# Side-chain swaps in a minibinder against a Chthonomonas CHAD domain protein

The target was a CHAD domain-containing protein from Chthonomonas, and the sequence used may represent a single domain of it. The site was a mostly helical surface beside its N-terminal loop, with both hydrophobic and charged side chains.

Target sequence: MTDNQTHRPRDACTFAAQALAHRLSRMLSYFDGVLNGKDPEAVHQMRVWSRRARVVFELFANCFDEKDFKELSKELRRITRALREARDLDVMLERLQREQESLPTSQRAGIQQLCEQLTQRRAQKQREVAATLTRFEAQRVKERFEKLLAPYGATLKLRTSQKIPKNGHGKGKPTPP

Starting minibinder, 68 residues: MEIRYRYRPFTFRKGGRIFLLYEDRFPDNSPLLRLVVRDDDGERERFSFYLDDPDADPELDEHLDEIR

Backbone model:
Amino acid sequence: MTDNQTHRPRDACTFAAQALAHRLSRMLSYFDGVLNGKDPEAVHQMRVWSRRARVVFELFANCFDEKDFKELSKELRRITRALREARDLDVMLERLQREQESLPTSQRAGIQQLCEQLTQRRAQKQREVAATLTRFEAQRVKERFEKLLAPYGATLKLRTSQKIPKNGHGKGKPTPP
Amino acid sequence: MEIRYRYRPFTFRKGGRIFLLYEDRFPDNSPLLRLVVRDDDGERERFSFYLDDPDADPELDEHLDEIR
């Protein structure tokens, strides 16, 4: 009976599977916020956690079946890539808003026109993001990760029914480029 | 002496650096995971942590963010 052995870090592959599951769960928790299209923080966070999951997966690739690793790594890269342009546009819009506030009114028309153009591009990109996430579900990527992780006893948390704490202090740190 | 690799290092190239991950151990046989960066100036440890350290997972994120 291996009771009280919840901390068995001697098996690096068990550690890796738990670390991957954690970061995938965090990534997936932003799924609905990203689909909403009105939450740049969800886009930012989903991209961050997708990158972290990818790096963990790559660092510990020899813990996993090679074919599964190649296929599922590609799925994570699709997520990160699809969110990159949406994130870049969110950052540019944020920057232009700040710059507009520092300009005389006579110079704001050009920035306003650029903001409108970038907003239209962001709306177009949102459709691509939604298509990517819909594909993620259709390809059953979450379930494929669950199957990959099961031999290590690692599980993904459910995407929904998570109580949302009422705090905004997570917005204090600037986003990385 | 030779370094014993449990995990094949993967090449992460950023600014001419190569990132290598491997398992090592200390005199008390505690398992240590090390990430080493190799560049023109030599090899430097980027991070290491004991696999039985409950804080290893939360601290890993800062290092993951830096790899890319």

The binder's strands lay against target Ala12, Leu59 and Phe60, while its helix ran past target Phe15, Arg23, Arg52 and Val55. Each trial altered the best design so far, called the template, and was compared with it. All structures and binding effects described here were computed, and none was measured experimentally.

(1) Asp57Leu, in the binder's helix, reduced predicted binding. The aspartate had hydrogen-bonded to target His22 and held target Arg23 through a salt bridge and a backbone hydrogen bond. The variant could not be placed reliably, so its contacts were unknown, but leucine lacks the carboxylate that probably suited this polar spot.

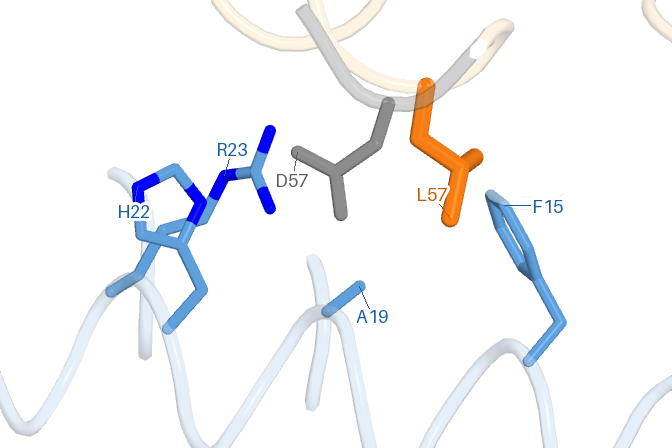
Asp57Leu on the template's pose near target His22 and Arg23, with the old side chain gray, the new one orange and target residues blue. In every panel, a dashed line is a polar contact in that particular model; the discussion ignores those that don't recur across predictions.

(2) With Asp61Trp, one helical turn further on, the design ranked lower. Binder Asp61 had formed salt bridges with target Arg23 and Arg52 and rested against target Trp49. No dependable complex emerged with tryptophan, whose large neutral ring presumably could not replace a compact negative charge between arginines.

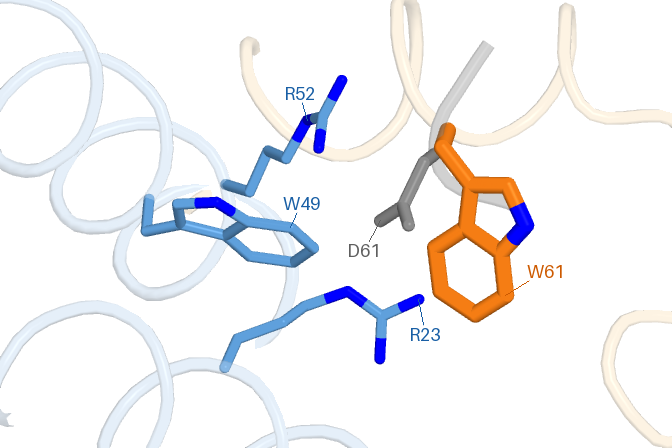
Asp61Trp on the template's pose, with target Arg23, Trp49 and Arg52.

(3) Phe10Ser, in the binder's first strand, raised predicted affinity and gave a new template. The phenylalanine had lain against target Leu59 and Ala61, whereas serine hydrogen-bonded to the backbone of target Leu59. A small polar group able to reach the main chain apparently served better here than hydrophobic bulk.

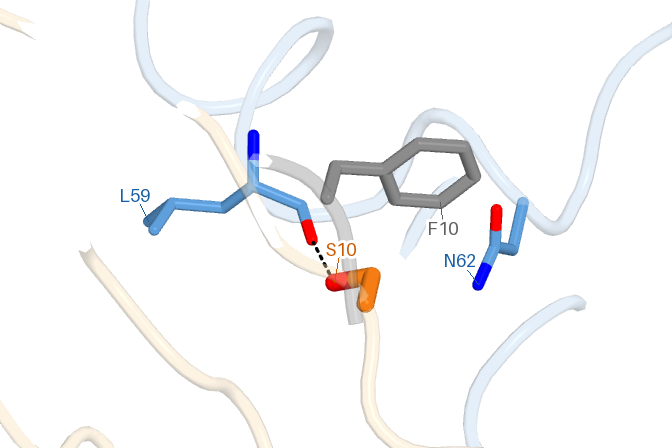
Phe10Ser on the variant's pose, beside target Leu59 and Asn62.

(4) The helix swap Leu60Val was predicted to bind far worse. Binder Leu60 had packed against target Phe15, and the variant's position on the target was uncertain. Valine is also hydrophobic, but it is shorter and its branching is less favorable in a helix, so either reach or helix stability may have suffered.

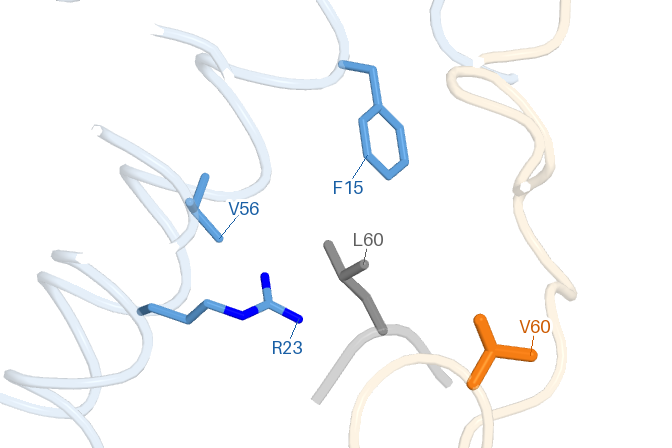
Leu60Val on the template's pose, with target Phe15, Arg23 and Val56.

(5) Asp61Trp, tried on the template that now carried Ser10, underperformed by a wide margin in silico. It again removed the acid that paired with target Arg23 and Arg52, and again left no trustworthy pose. The earlier change in the strand had evidently not made this aspartate dispensable.

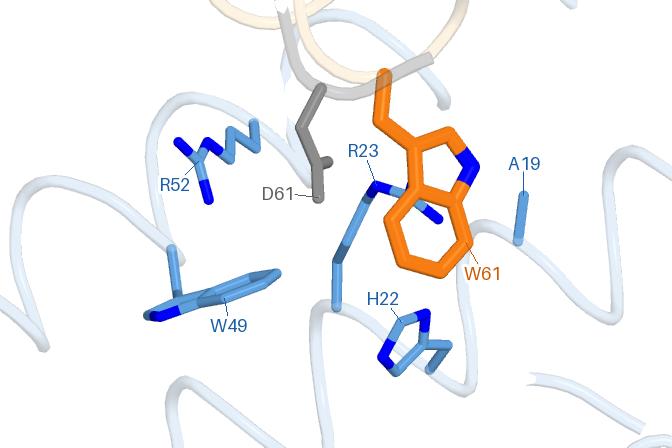
Asp61Trp on the template's pose, among target His22, Arg23, Trp49 and Arg52.

(6) Pro9Leu/Asp57Glu improved predicted binding, and both swaps entered the template. In the first strand, binder Leu9 kept the backbone hydrogen bond to target Asn62 and added packing on target Ala12. Binder Glu57 preserved the aspartate's contacts with target Phe15, His22 and Arg23, while its longer side chain also packed on target Ala19 and His22. The pose shifted, and binder Phe12 lost contact with target Glu58. Added packing with the charge retained was a plausible explanation, although neither swap could be credited alone.

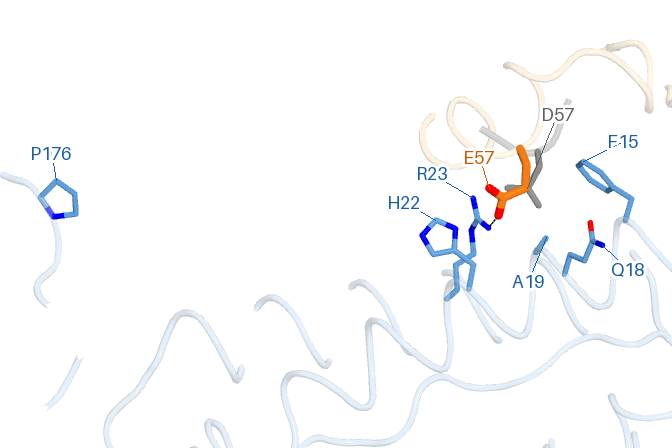
Asp57Glu with target Phe15, Ala19, His22 and Arg23.

(7) After Leu64Val, in the helix, predicted affinity fell sharply. The leucine had nestled among target Arg23, Arg52, Val55 and Val56, with a backbone hydrogen bond to target Arg51. Valine retained only the contact with target Val55. Binder Asp65 gained a salt bridge to target Arg51, but binder Asp61 left target Trp49 and binder Ile67 lost its own bond to that arginine. Valine seemed too short to fill the space.

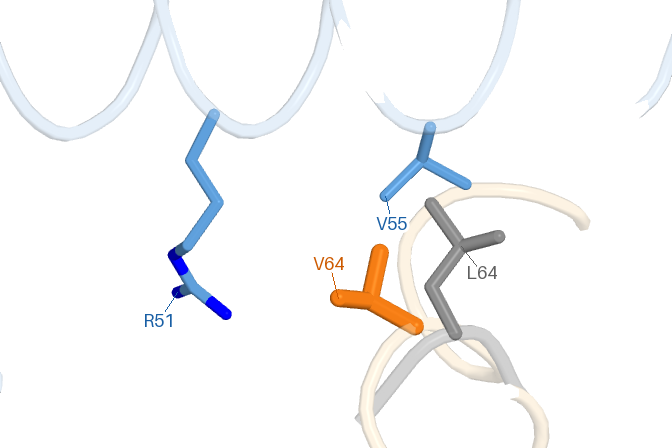
Leu64Val on the variant's pose, with target Arg51 and Val55.

(8) Leu9Tyr/Phe12Met, both in the first strand, outperformed the template in silico and replaced it. Binder Tyr9 extended its packing beyond target Ala12 to Cys13 and Cys63, and paired main chain to main chain with target Asn62. Binder Met12 kept the contact with target Leu59 and also reached Glu58. Broader coverage may have outweighed the new proximity of like charges on binder Lys14 and target Arg54, but the contributions of the two swaps were not separated.

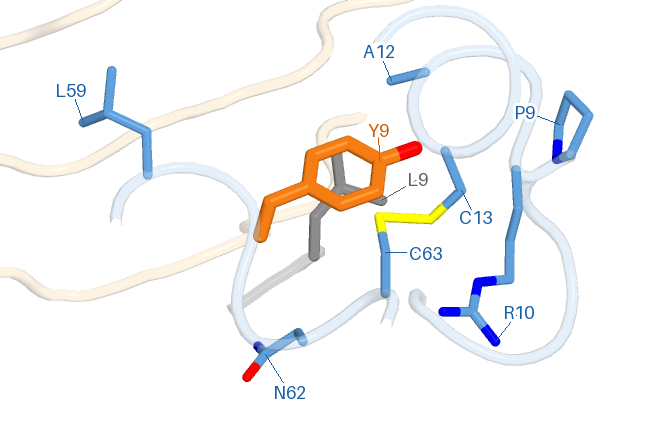
Leu9Tyr with target Ala12, Cys13, Asn62 and Cys63.

(9) The Ile67Leu variant, altered in the binder's C-terminal loop, ranked lower. Leucine still touched target Val55 and added Leu59, but the backbone hydrogen bond to target Arg51 disappeared. Binder Arg68 came to lie against target Arg51 and Val55, close to the positive charge of target Arg54. The lost bond and the repulsion may have cost more than the extra packing returned.

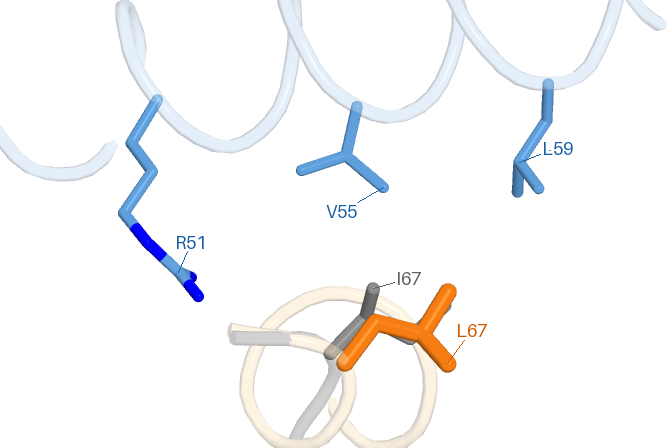
Ile67Leu with target Arg51, Val55 and Leu59.

(10) For Tyr7Lys/Glu57Leu, predicted binding was greatly reduced. Binder Tyr7, in the first strand, had no consistent partner in this template, and the lysine packed on target Pro9. Binder Leu57 kept its packing on target Phe15 and Ala19 and the backbone bond to Arg23, but lost the hydrogen bond to target His22 and the salt bridge to Arg23. This agreed with trial 1 in suggesting that position 57 needed an acid, though the lysine may have contributed.

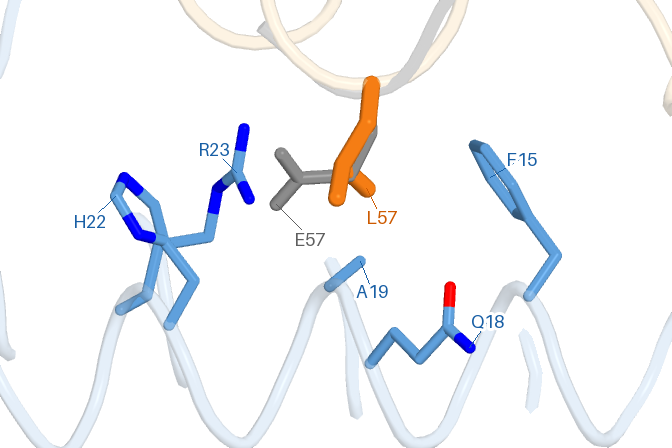
Glu57Leu with target Phe15, Ala19, His22 and Arg23.

(11) Leu64Phe was predicted to bind worse. The ring kept contact with target Val55 and Val56 and reached Leu59, but gave up the packing on target Arg23 and Arg52. Binder Asp61 also parted from target Trp49, and binder Ile67 from target Val55. Since a smaller and a larger hydrophobe had both lost the arginine packing, leucine's shape appeared to matter.

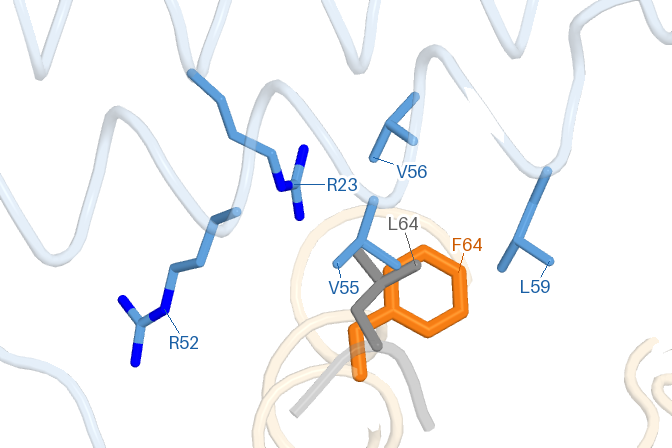
Leu64Phe among target Arg23, Arg52, Val55, Val56 and Leu59.

(12) Arg8Gln/Leu35Gln, in the first and third strands, ranked far lower. Before and after the swaps, binder position 8 only grazed target Asn62, and position 35 only grazed target Leu59, so the direct contacts did not explain the result. Elsewhere, binder Met12 lost target Glu58 and binder Asp61 lost target Trp49. A polar residue at position 35 might have unsettled the binder's own packing, but this remained conjecture.

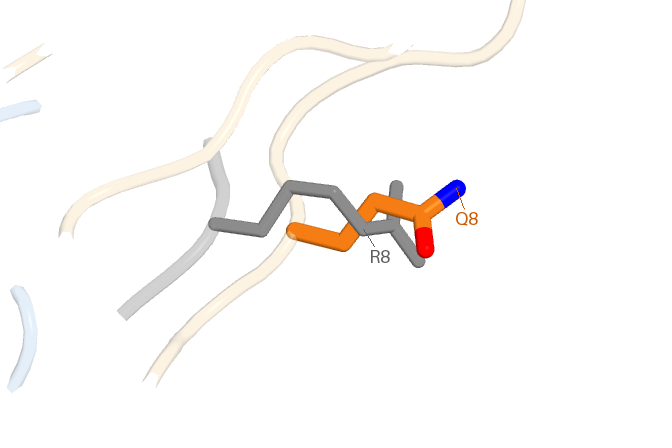
Arg8Gln, with no target residue near enough to be drawn.

(13) Predicted affinity fell with Tyr5Phe/Asp65Lys. In the first strand, binder Phe5 packed on target His7, which the tyrosine had merely brushed. In the helix, binder Asp65 had formed a salt bridge with target Arg52, whereas lysine found no lasting partner, and the adjacent binder Leu64 lost its contacts with target Arg23 and Arg51. Reversing a charge beside these arginines was the likelier cause, although it was not tested alone.

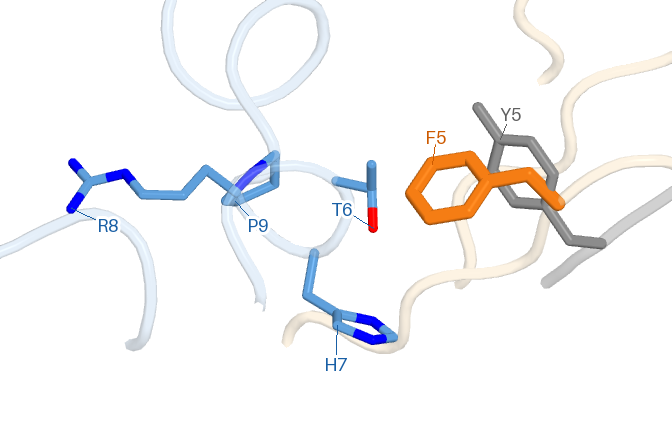
Tyr5Phe beside target His7, Arg8 and Pro9.

(14) Asp61Tyr/Ile67Tyr underperformed heavily in silico. The swaps replaced the acid bridging target Arg23 and Arg52 and the loop residue touching target Arg51 and Val55, and the resulting complex was too uncertain to interpret. The outcome was consistent with the earlier aromatic swaps at binder position 61, but the share due to position 67 was unknown.

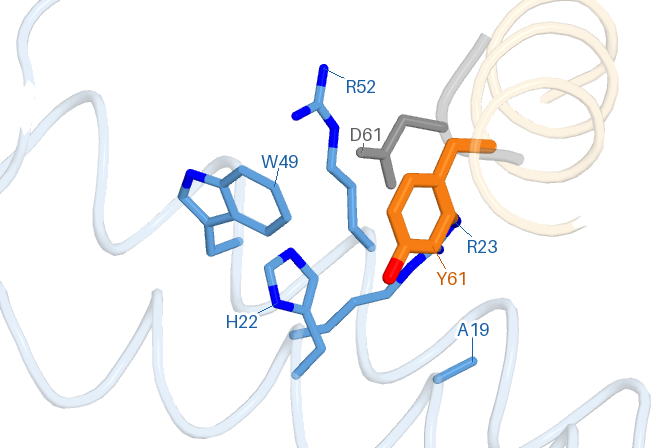
Asp61Tyr with target Arg23, Trp49 and Arg52.

(15) The pair Tyr5His/Leu60Asn was predicted to bind much worse. Binder Tyr5 had made only marginal contact with target His7 and Arg8, while binder Leu60 had packed on target Phe15. No credible pose was obtained. Read alongside trial 4, the result pointed tentatively to the loss of leucine, since asparagine is short, polar and a poor partner for a phenyl ring.

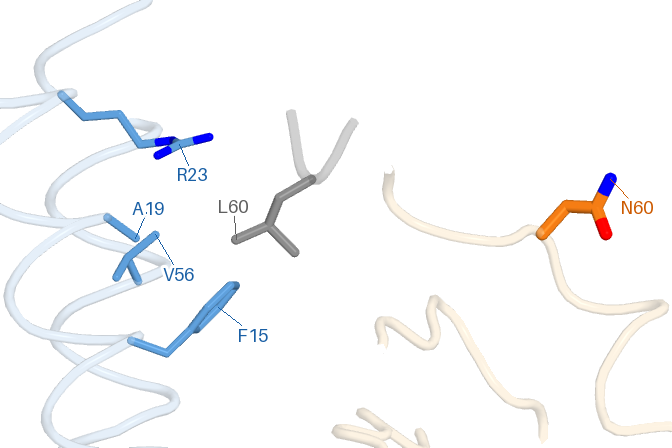
Leu60Asn on the template's pose, with target Phe15, Ala19, Arg23 and Val56.

(16) With Glu23Tyr, in the second strand, predicted affinity rose, and the variant became the template. The glutamate had sat close to the like charge of target Asp11. Tyrosine instead hydrogen-bonded to that aspartate and packed on target Pro9, Asp11 and Ala12. Binder Tyr5, Tyr7 and Tyr9 also gained contacts with the target's N-terminal loop, although binder Arg25 lost its salt bridge to target Asp11. The swap probably helped by exchanging a repulsion for a complementary contact.

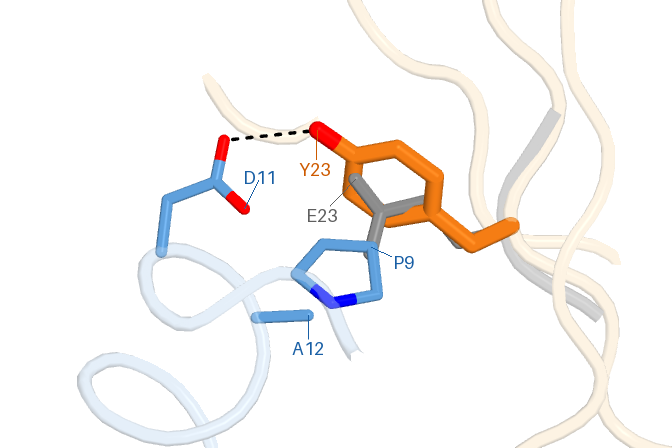
Glu23Tyr with target Pro9, Asp11 and Ala12.

(17) Tyr9Leu/Met12Phe left predicted binding essentially unchanged, and the template was retained. Binder Leu9 kept packing on target Pro9 and Phe60 and a backbone bond to Asn62, but no longer touched target Arg8, Ala12, Cys13 or Cys63. Binder Phe12 contacted target Glu58 and Leu59 as methionine had, and binder Arg25 regained its salt bridge to target Asp11. These swaps reversed trial 8, suggesting that its advantage depended on context and had faded once binder Tyr23 was present.

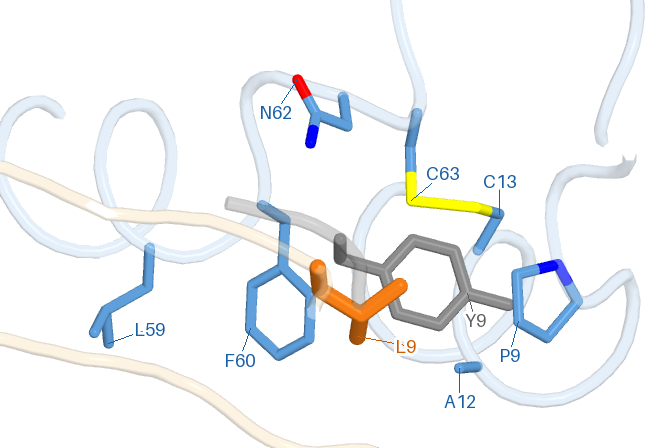
Tyr9Leu with target Pro9, Ala12, Phe60 and Asn62.

The best design overall came from trial 16. It differed from the start by Pro9Tyr/Phe10Ser/Phe12Met/Glu23Tyr/Asp57Glu, ranked far higher in predicted binding, and had a confidently modelled interface.

Final sequence: MEIRYRYRYSTMRKGGRIFLLYYDRFPDNSPLLRLVVRDDDGERERFSFYLDDPDAEPELDEHLDEIR

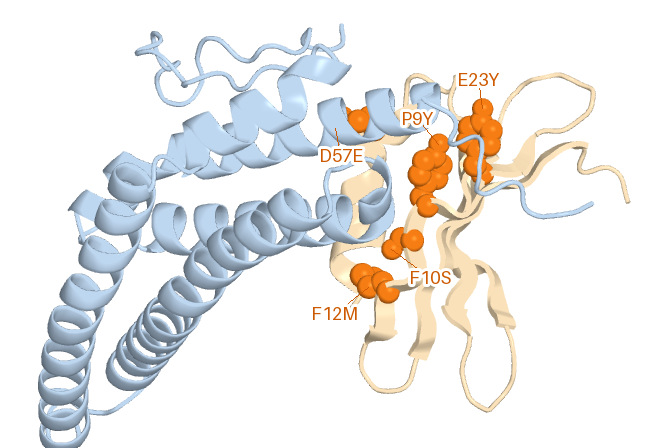
The final complex, with the target pale blue, the binder pale orange and the side chains that differ from the start as orange spheres.

Along the binder's helix, the predictions favored acids facing the target's basic residues: Glu57 at target His22 and Arg23, Asp61 between target Arg23 and Arg52 and, less certainly, Asp65 at target Arg52. Between these acids they favored leucines, with binder Leu60 on target Phe15 and binder Leu64 against target Val55, Val56 and the arginine side chains. Isoleucine was preferred to leucine at binder position 67.

On the strands, the predictions favored a small hydrogen-bonding residue at binder position 10, near the backbone of target Glu58 and Leu59, and tyrosine at position 23, against target Pro9, Asp11 and Ala12. Binder positions 9 and 12 accepted either tyrosine with methionine or leucine with phenylalanine. The changes to avoid, by these predictions, were removing the helix acids, altering the size or shape of the two leucines, and placing a negative charge beside target Asp11.